Minibinder design against a DUF86 domain-containing protein

The surface we are looking at is a largely helical face of a DUF86 domain-containing protein from Thermoproteaceae, where hydrophobic side chains lie among polar and charged ones. A 64-residue minibinder covers it with two helices. Every structure and every effect on binding here comes from computation, and none is measured.

The target sequence is: MGKIESLISLVKRNVETLDGLVKRHGARGIVEDYVLLNAALHLMQVAIQALIDAASRLAAEAGAEPPAKYSDIPRALAQLGVLEADEAALLRRTIGFRNVVVHGYGALDLGLVTEILDRGLYWDLLKLASRIYAGAVKRGIDP

The starting binder is: MTKEEREERLLELFERLEKLDERLAVVYPRVEANGNPEDVAELMRLFKKMREVFIEIDEIFEEQ

At the outset, the binder's first helix runs past the target's Asp53, Arg13 and Arg24, while its second follows the target's Tyr34, His42, Val102 and Tyr70. Each candidate carries substitutions in the binder and is compared with the reference, meaning the best design up to that point.

Candidate 1. We begin with Phe54Tyr and Gln64Arg. Phe54 rests against the target's Gln45, Val46, Gln49 and Val102, while Gln64 only grazes its Lys69. This variant is predicted to bind on par with the reference, which stays. Tyr54 keeps those neighbors except Val46, and Arg64 finds no lasting partner. The added hydroxyl seems tolerable here, though the substitutions could mask each other.

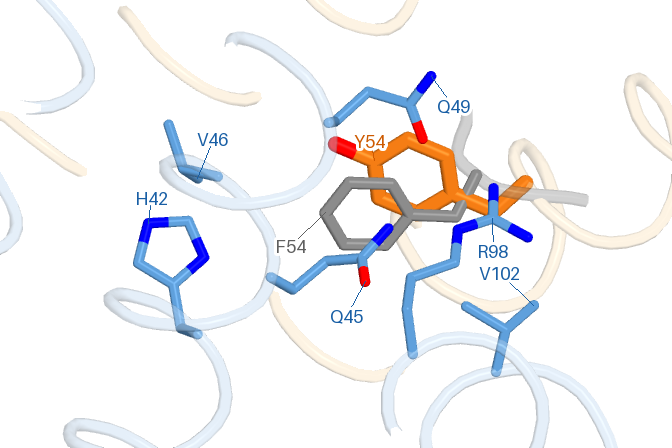
Phe54Tyr near the target's Gln45, Val46, Gln49 and Val102, with the old side chain gray, the new one orange and target residues blue. Here and below, any dashes link polar atoms that lie close in one sampled model; a bond that most other predictions lack is treated as absent in the text.

Candidate 2. Next come Glu22Asp and Phe61Tyr. Glu22 hardly reaches the target's Arg13, and Phe61 lies against its Lys69 and Tyr70. Per the model, the pair probably boosts affinity by a large margin, and both go into the new reference. Asp22 forms a salt bridge with Arg13, so the shorter acid may place its charge better. Tyr61 stays on Tyr70 and hydrogen bonds to the target's Ser56, which phenylalanine's side chain cannot do. Either substitution could account for the gain.

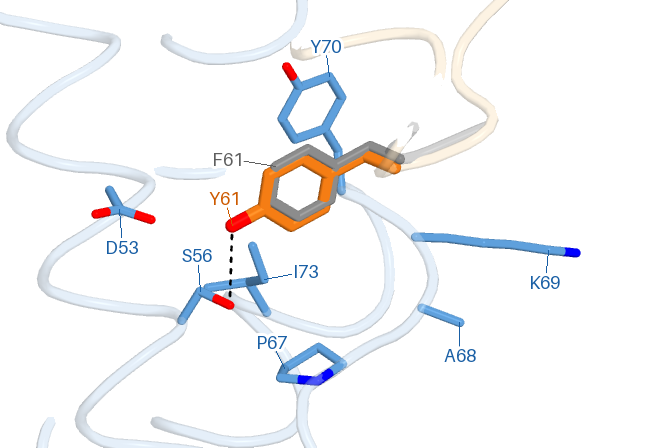
Phe61Tyr with the target's Ser56, Lys69 and Tyr70.

Candidate 3. Now we replace aromatic rings with Phe14Gln, Tyr28Leu and Phe47Leu. On the target, Phe14 touches Leu7, Gln49, Ala50 and Asp53; Tyr28 touches Leu21 and Ala39; and Phe47 touches Asn38, Ala39 and His42. For this variant, predicted affinity improves, and all three are carried forward. Gln14 hydrogen bonds to Asp53, plausibly a better companion for a carboxylate than a nonpolar ring. Leu28 makes only light contact, and Leu47 keeps Asn38 and His42. We cannot divide the credit among them.

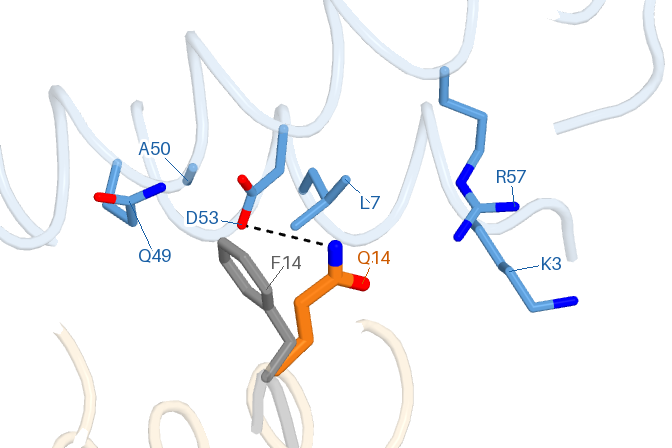
Phe14Gln with the target's Leu7, Gln49, Ala50 and Asp53.

Candidate 4. Take Leu17Ser with Glu18Leu. Leu17 leans on the target's Gln49, and Glu18 hydrogen bonds to its Ser6. After these substitutions, the binder is expected to lose affinity, so we keep the reference. Ser17 has no consistent contact, while Leu18 gives up the hydrogen bond and settles against the target's Leu10. That new hydrophobic contact apparently fails to repay what is lost at one or both positions.

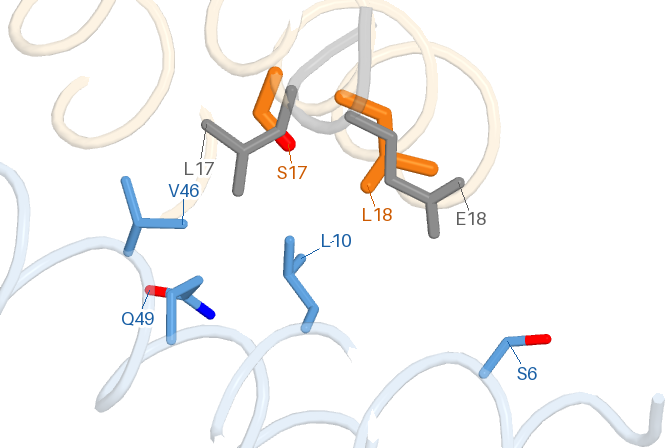
Leu17Ser and Glu18Leu with the target's Ser6, Leu10, Val46 and Gln49.

Candidate 5. Here Phe54Tyr comes with Tyr61Phe. Phe54 sits among the target's Gln45, Val46, Gln49 and Val102, and Tyr61 touches its Ser56 and Tyr70. The variant is predicted to bind far more weakly than the reference and is set aside. Tyr54 trades packing against Val46 for a hydrogen bond to that residue's backbone, and Phe61 loses Ser56. Since Tyr54 seemed tolerable in candidate 1, suspicion falls on removing the hydroxyl at 61, although the background differs and neither substitution is isolated.

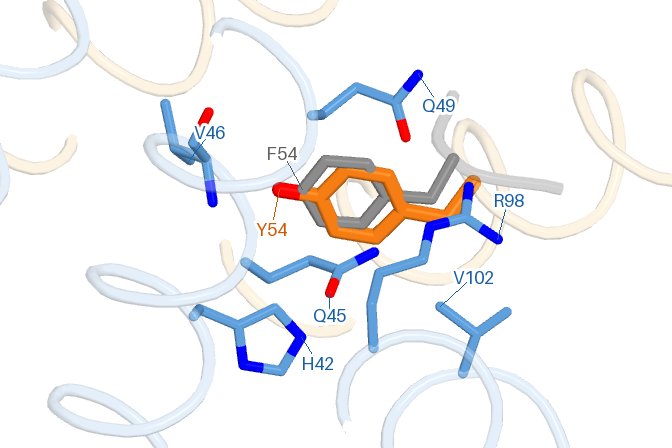
Phe54Tyr among the target's Gln45, Val46, Gln49 and Val102.

Candidate 6. Met50Thr changes a residue that lies against the target's His42. The model suggests that this probably leaves affinity unaltered, and the reference stands. Thr50 touches the same histidine, so this contact does not appear to need methionine's long, flexible chain.

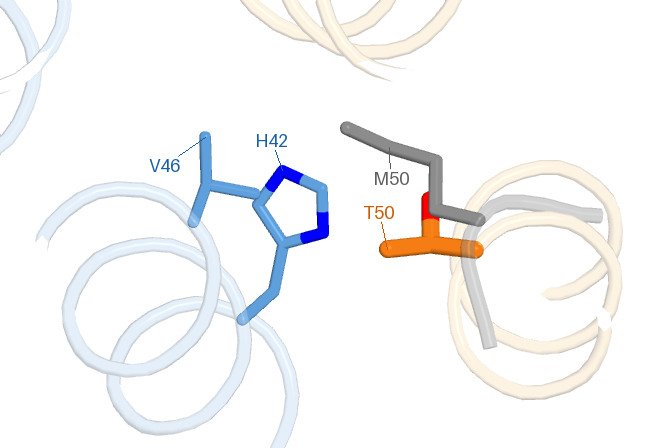
Met50Thr beside the target's His42 and Val46.

Candidate 7. We turn to Arg51Tyr, where the arginine hydrogen bonds to the backbone of the target's Val102. For this variant, computed affinity declines, and we retain arginine. Tyr51 also bonds to that backbone and even adds packing against Val102, so the local contacts do not explain the result. Arginine's charge or flexibility may matter.

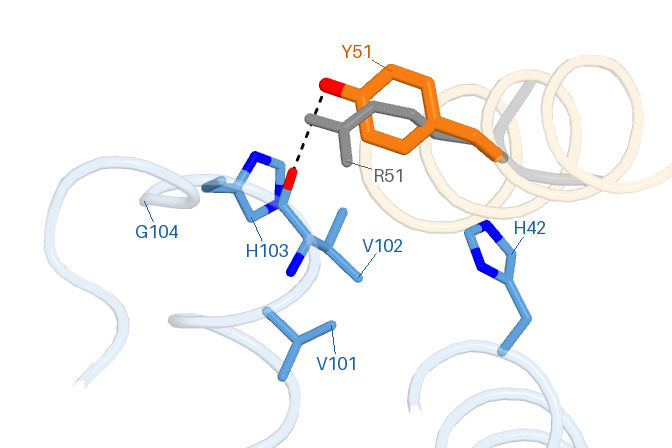
Arg51Tyr near the target's Val101, Val102 and His103.

Candidate 8. Asp21Glu lengthens an acid by one methylene. Asp21 forms a salt bridge with the target's Arg13, hydrogen bonds to its Asn14 and touches its Leu10. After the substitution, the model anticipates a loss in affinity, so Asp21 stays. Glu21 keeps Asn14 and Leu10 but loses the salt bridge. The charge is the same, yet the extra length probably carries it out of register with Arg13.

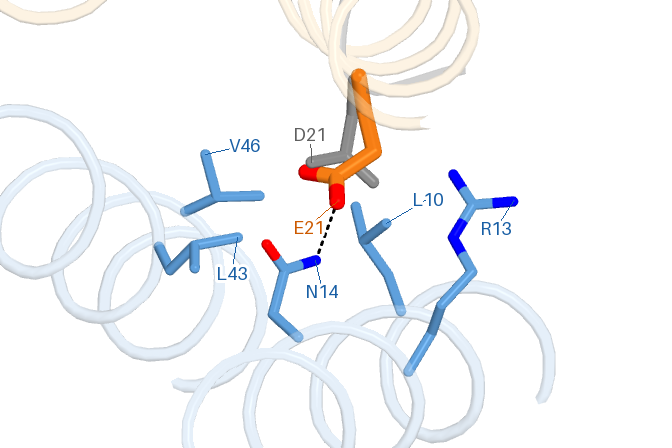
Asp21Glu with the target's Leu10, Arg13 and Asn14.

Candidate 9. Asp58Gln removes a charge. Asp58 makes a salt bridge with the target's Arg98 and hydrogen bonds to its Tyr70 and His103. This variant is expected to bind about as well as the reference, which is unchanged. Gln58 hydrogen bonds to the target's Arg98 and Asn99 and rests against Val102 and His103. One polar network seems able to stand in for another.

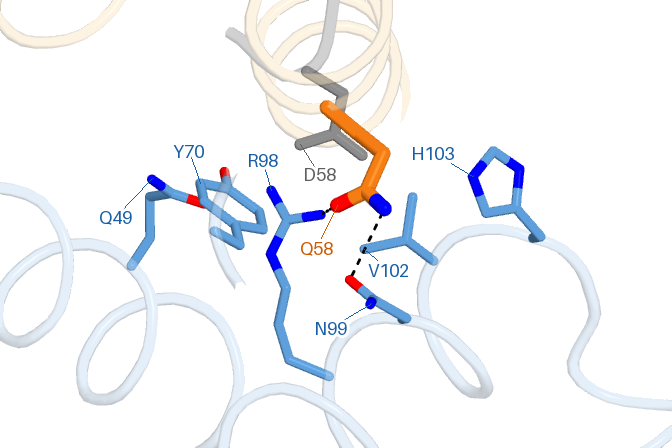
Asp58Gln with the target's Tyr70, Arg98, Asn99 and His103.

Candidate 10. Consider Gln14Asn, Asp22Glu and Arg51Gln together. On the target, Gln14 touches Leu7 and hydrogen bonds to Asp53, Asp22 pairs with Arg13, and Arg51 bonds to the Val102 backbone. By the model's account, the combination probably lowers affinity, and none of it is kept. Asn14 and Gln51 preserve the hydrogen bonds, but Asn14 no longer reaches Leu7 and Glu22 loses the salt bridge. This fits a preference for aspartate at 22, though any of the substitutions could contribute.

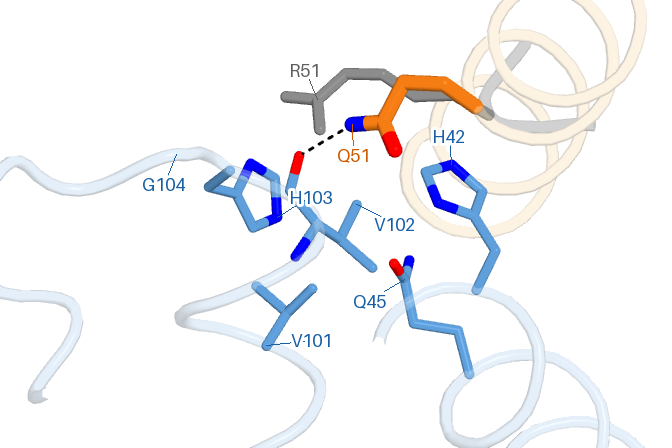
Arg51Gln near the target's His42, Val102 and His103.

Candidate 11. Glu32Lys reverses a charge. Glu32 forms a salt bridge with the target's Arg24, hydrogen bonds to its His25 and lies against its Leu21. Here the predicted affinity declines sharply, and the reference holds. Lys32 keeps only the Leu21 contact and brings a positive charge close to Arg24. The likely cost is lost polar pairing, with repulsion on top.

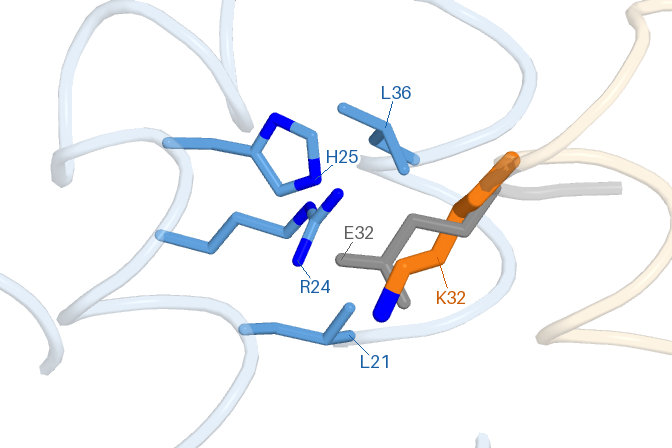
Glu32Lys with the target's Leu21, Arg24 and His25.

Candidate 12. Now Glu32Ile is paired with Phe54Tyr. Glu32 engages the target's Leu21, Arg24 and His25, and Phe54 occupies the patch around its Val46 and Val102. After both substitutions, the binder is expected to suffer a large loss in affinity, and we discard them. The model cannot place this binder reliably, so we have no new contacts to interpret. Isoleucine cannot supply glutamate's polar bonds, which is a plausible cause, but Tyr54 may share the blame.

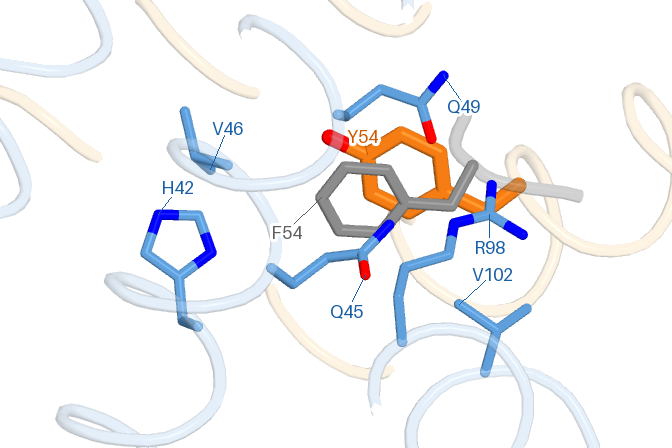
Phe54Tyr, with the target's Gln45, Val46, Gln49 and Val102 drawn.

Candidate 13. Phe54Trp enlarges the ring that sits among the target's Gln45, Val46, Gln49 and Val102. The variant is predicted to show much weaker binding than the reference, so phenylalanine remains. Trp54 picks up the target's His42 and loses Gln49, and on the other helix the binder's Asp21 loses its hydrogen bond to the target's Asn14. The indole may be too bulky, shifting the binder enough to disturb contacts elsewhere.

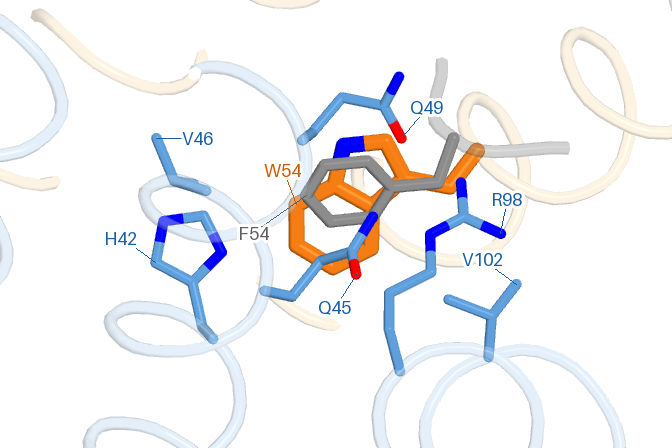
Phe54Trp with the target's His42, Gln45, Val46 and Val102.

Candidate 14. Glu32Arg replaces the acid that pairs with the target's Arg24 and His25. Per the model, it probably lowers affinity greatly, and the reference is retained. No trustworthy bound arrangement emerges, so our reasoning rests on chemistry: arginine, like lysine, would remove the salt bridge and face Arg24 with another positive charge.

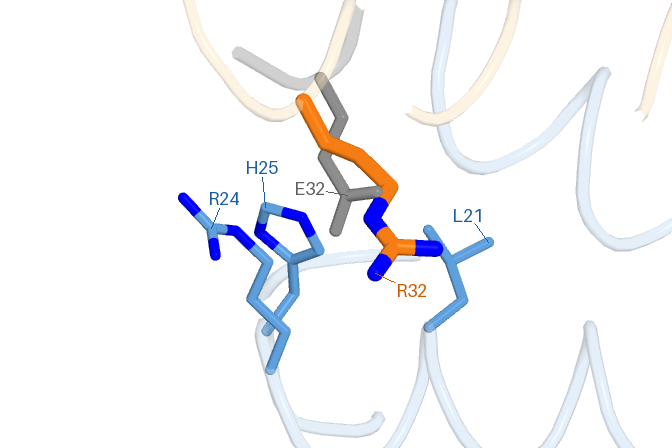
Glu32Arg, with the target's Leu21, Arg24 and His25 drawn.

Candidate 15. Glu32Leu puts an uncharged, hydrophobic residue where glutamate meets the target's Leu21, Arg24 and His25. For this variant, modelled affinity falls steeply, and Glu32 stays. Leu32 touches Leu21 but makes neither polar bond. With no charge repulsion to blame, we can infer that losing the interactions with Arg24 and His25 is costly in itself.

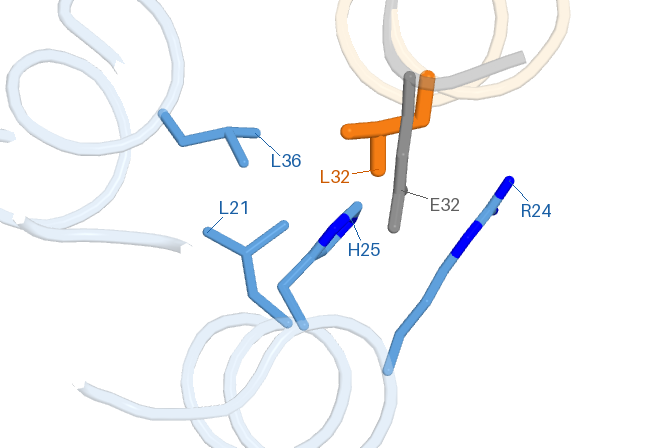
Glu32Leu with the target's Leu21, Arg24 and His25.

Candidate 16. Gln64Leu alters the binder's terminal residue, which in the reference touches the target's Ala68. Afterward, the binder is predicted to be at parity with the reference, so we leave the glutamine. Leu64 touches the same loop residue. This peripheral position seems fairly indifferent to polarity.

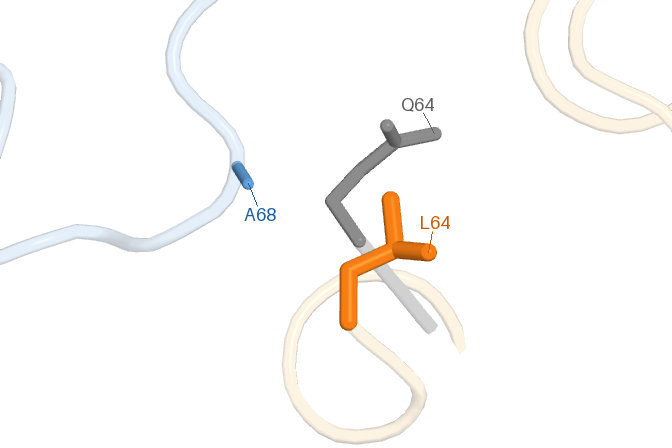
Gln64Leu beside the target's Ala68.

Candidate 17. Ala25Ile enlarges a residue that has no regular contact with the target. The variant is predicted to bind more strongly and becomes the reference. Ile25 reaches the target's Arg13 and Thr17, probably filling space that alanine leaves open; arginine's long hydrocarbon stem can offer a nonpolar surface. A salt bridge from the binder's Glu7 to the target's Arg57 disappears, as it does in several candidates with differing outcomes, so it seems dispensable.

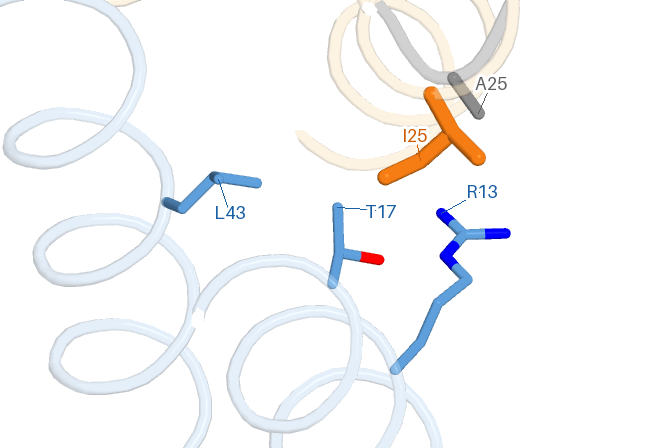
Ala25Ile with the target's Arg13, Thr17 and Leu43.

Candidate 18. Leu24Glu comes with Glu32Arg. Leu24 rests against the target's Leu43, and Glu32 bonds to its Arg24 and His25. In the model, the pair probably lowers affinity by a wide margin, and neither is adopted. Glu24 still touches Leu43, placing a charge beside a hydrophobic side chain. Arg32 hydrogen bonds to His25 but sits close to the like-charged Arg24. Given candidate 14, Arg32 could explain the loss alone, leaving the effect of Glu24 unknown.

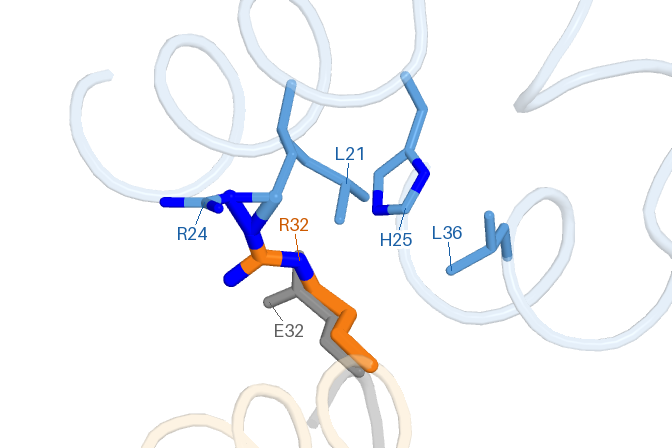
Glu32Arg beside the target's Leu21, Arg24 and His25.

The best design overall is candidate 17, which carries Phe14Gln, Glu22Asp, Ala25Ile, Tyr28Leu, Phe47Leu and Phe61Tyr. It is predicted to bind far better than the starting binder, and its interface is modelled with confidence.

Its sequence is: MTKEEREERLLELQERLEKLDDRLIVVLPRVEANGNPEDVAELMRLLKKMREVFIEIDEIYEEQ

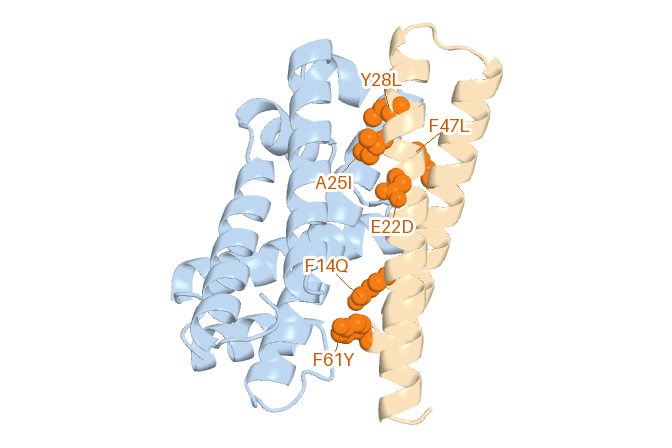
The final complex, with the target pale blue, the binder pale orange and the side chains that differ from the start as orange spheres.

So what does this target want? On the binder's first helix, the predictions favor well-placed acids: glutamate at 32 for the target's Arg24 and His25, and aspartate at 21, and probably at 22, for its Arg13. They also favor isoleucine at 25, against the target's Arg13 and Thr17. Gln14, facing the target's Asp53, and Leu17, Glu18 and Leu28 belong to the preferred design, though none is tested alone.

On the second helix, the predictions favor phenylalanine at 54, in the patch around the target's Val46 and Val102, and arginine at 51, by the Val102 backbone. Tyrosine at 61, beside the target's Tyr70, is probably preferred, although its hydrogen bond to the target's Ser56 does not persist in the final model. Leu47, against the target's His42, is supported only as part of a group. Positions 50, 58 and 64 appear to accept the alternatives tried.

Finally, the predictions argue against a positive or hydrophobic residue at 32, a longer acid at 21, tyrosine at 51 and a ring as large as tryptophan's at 54.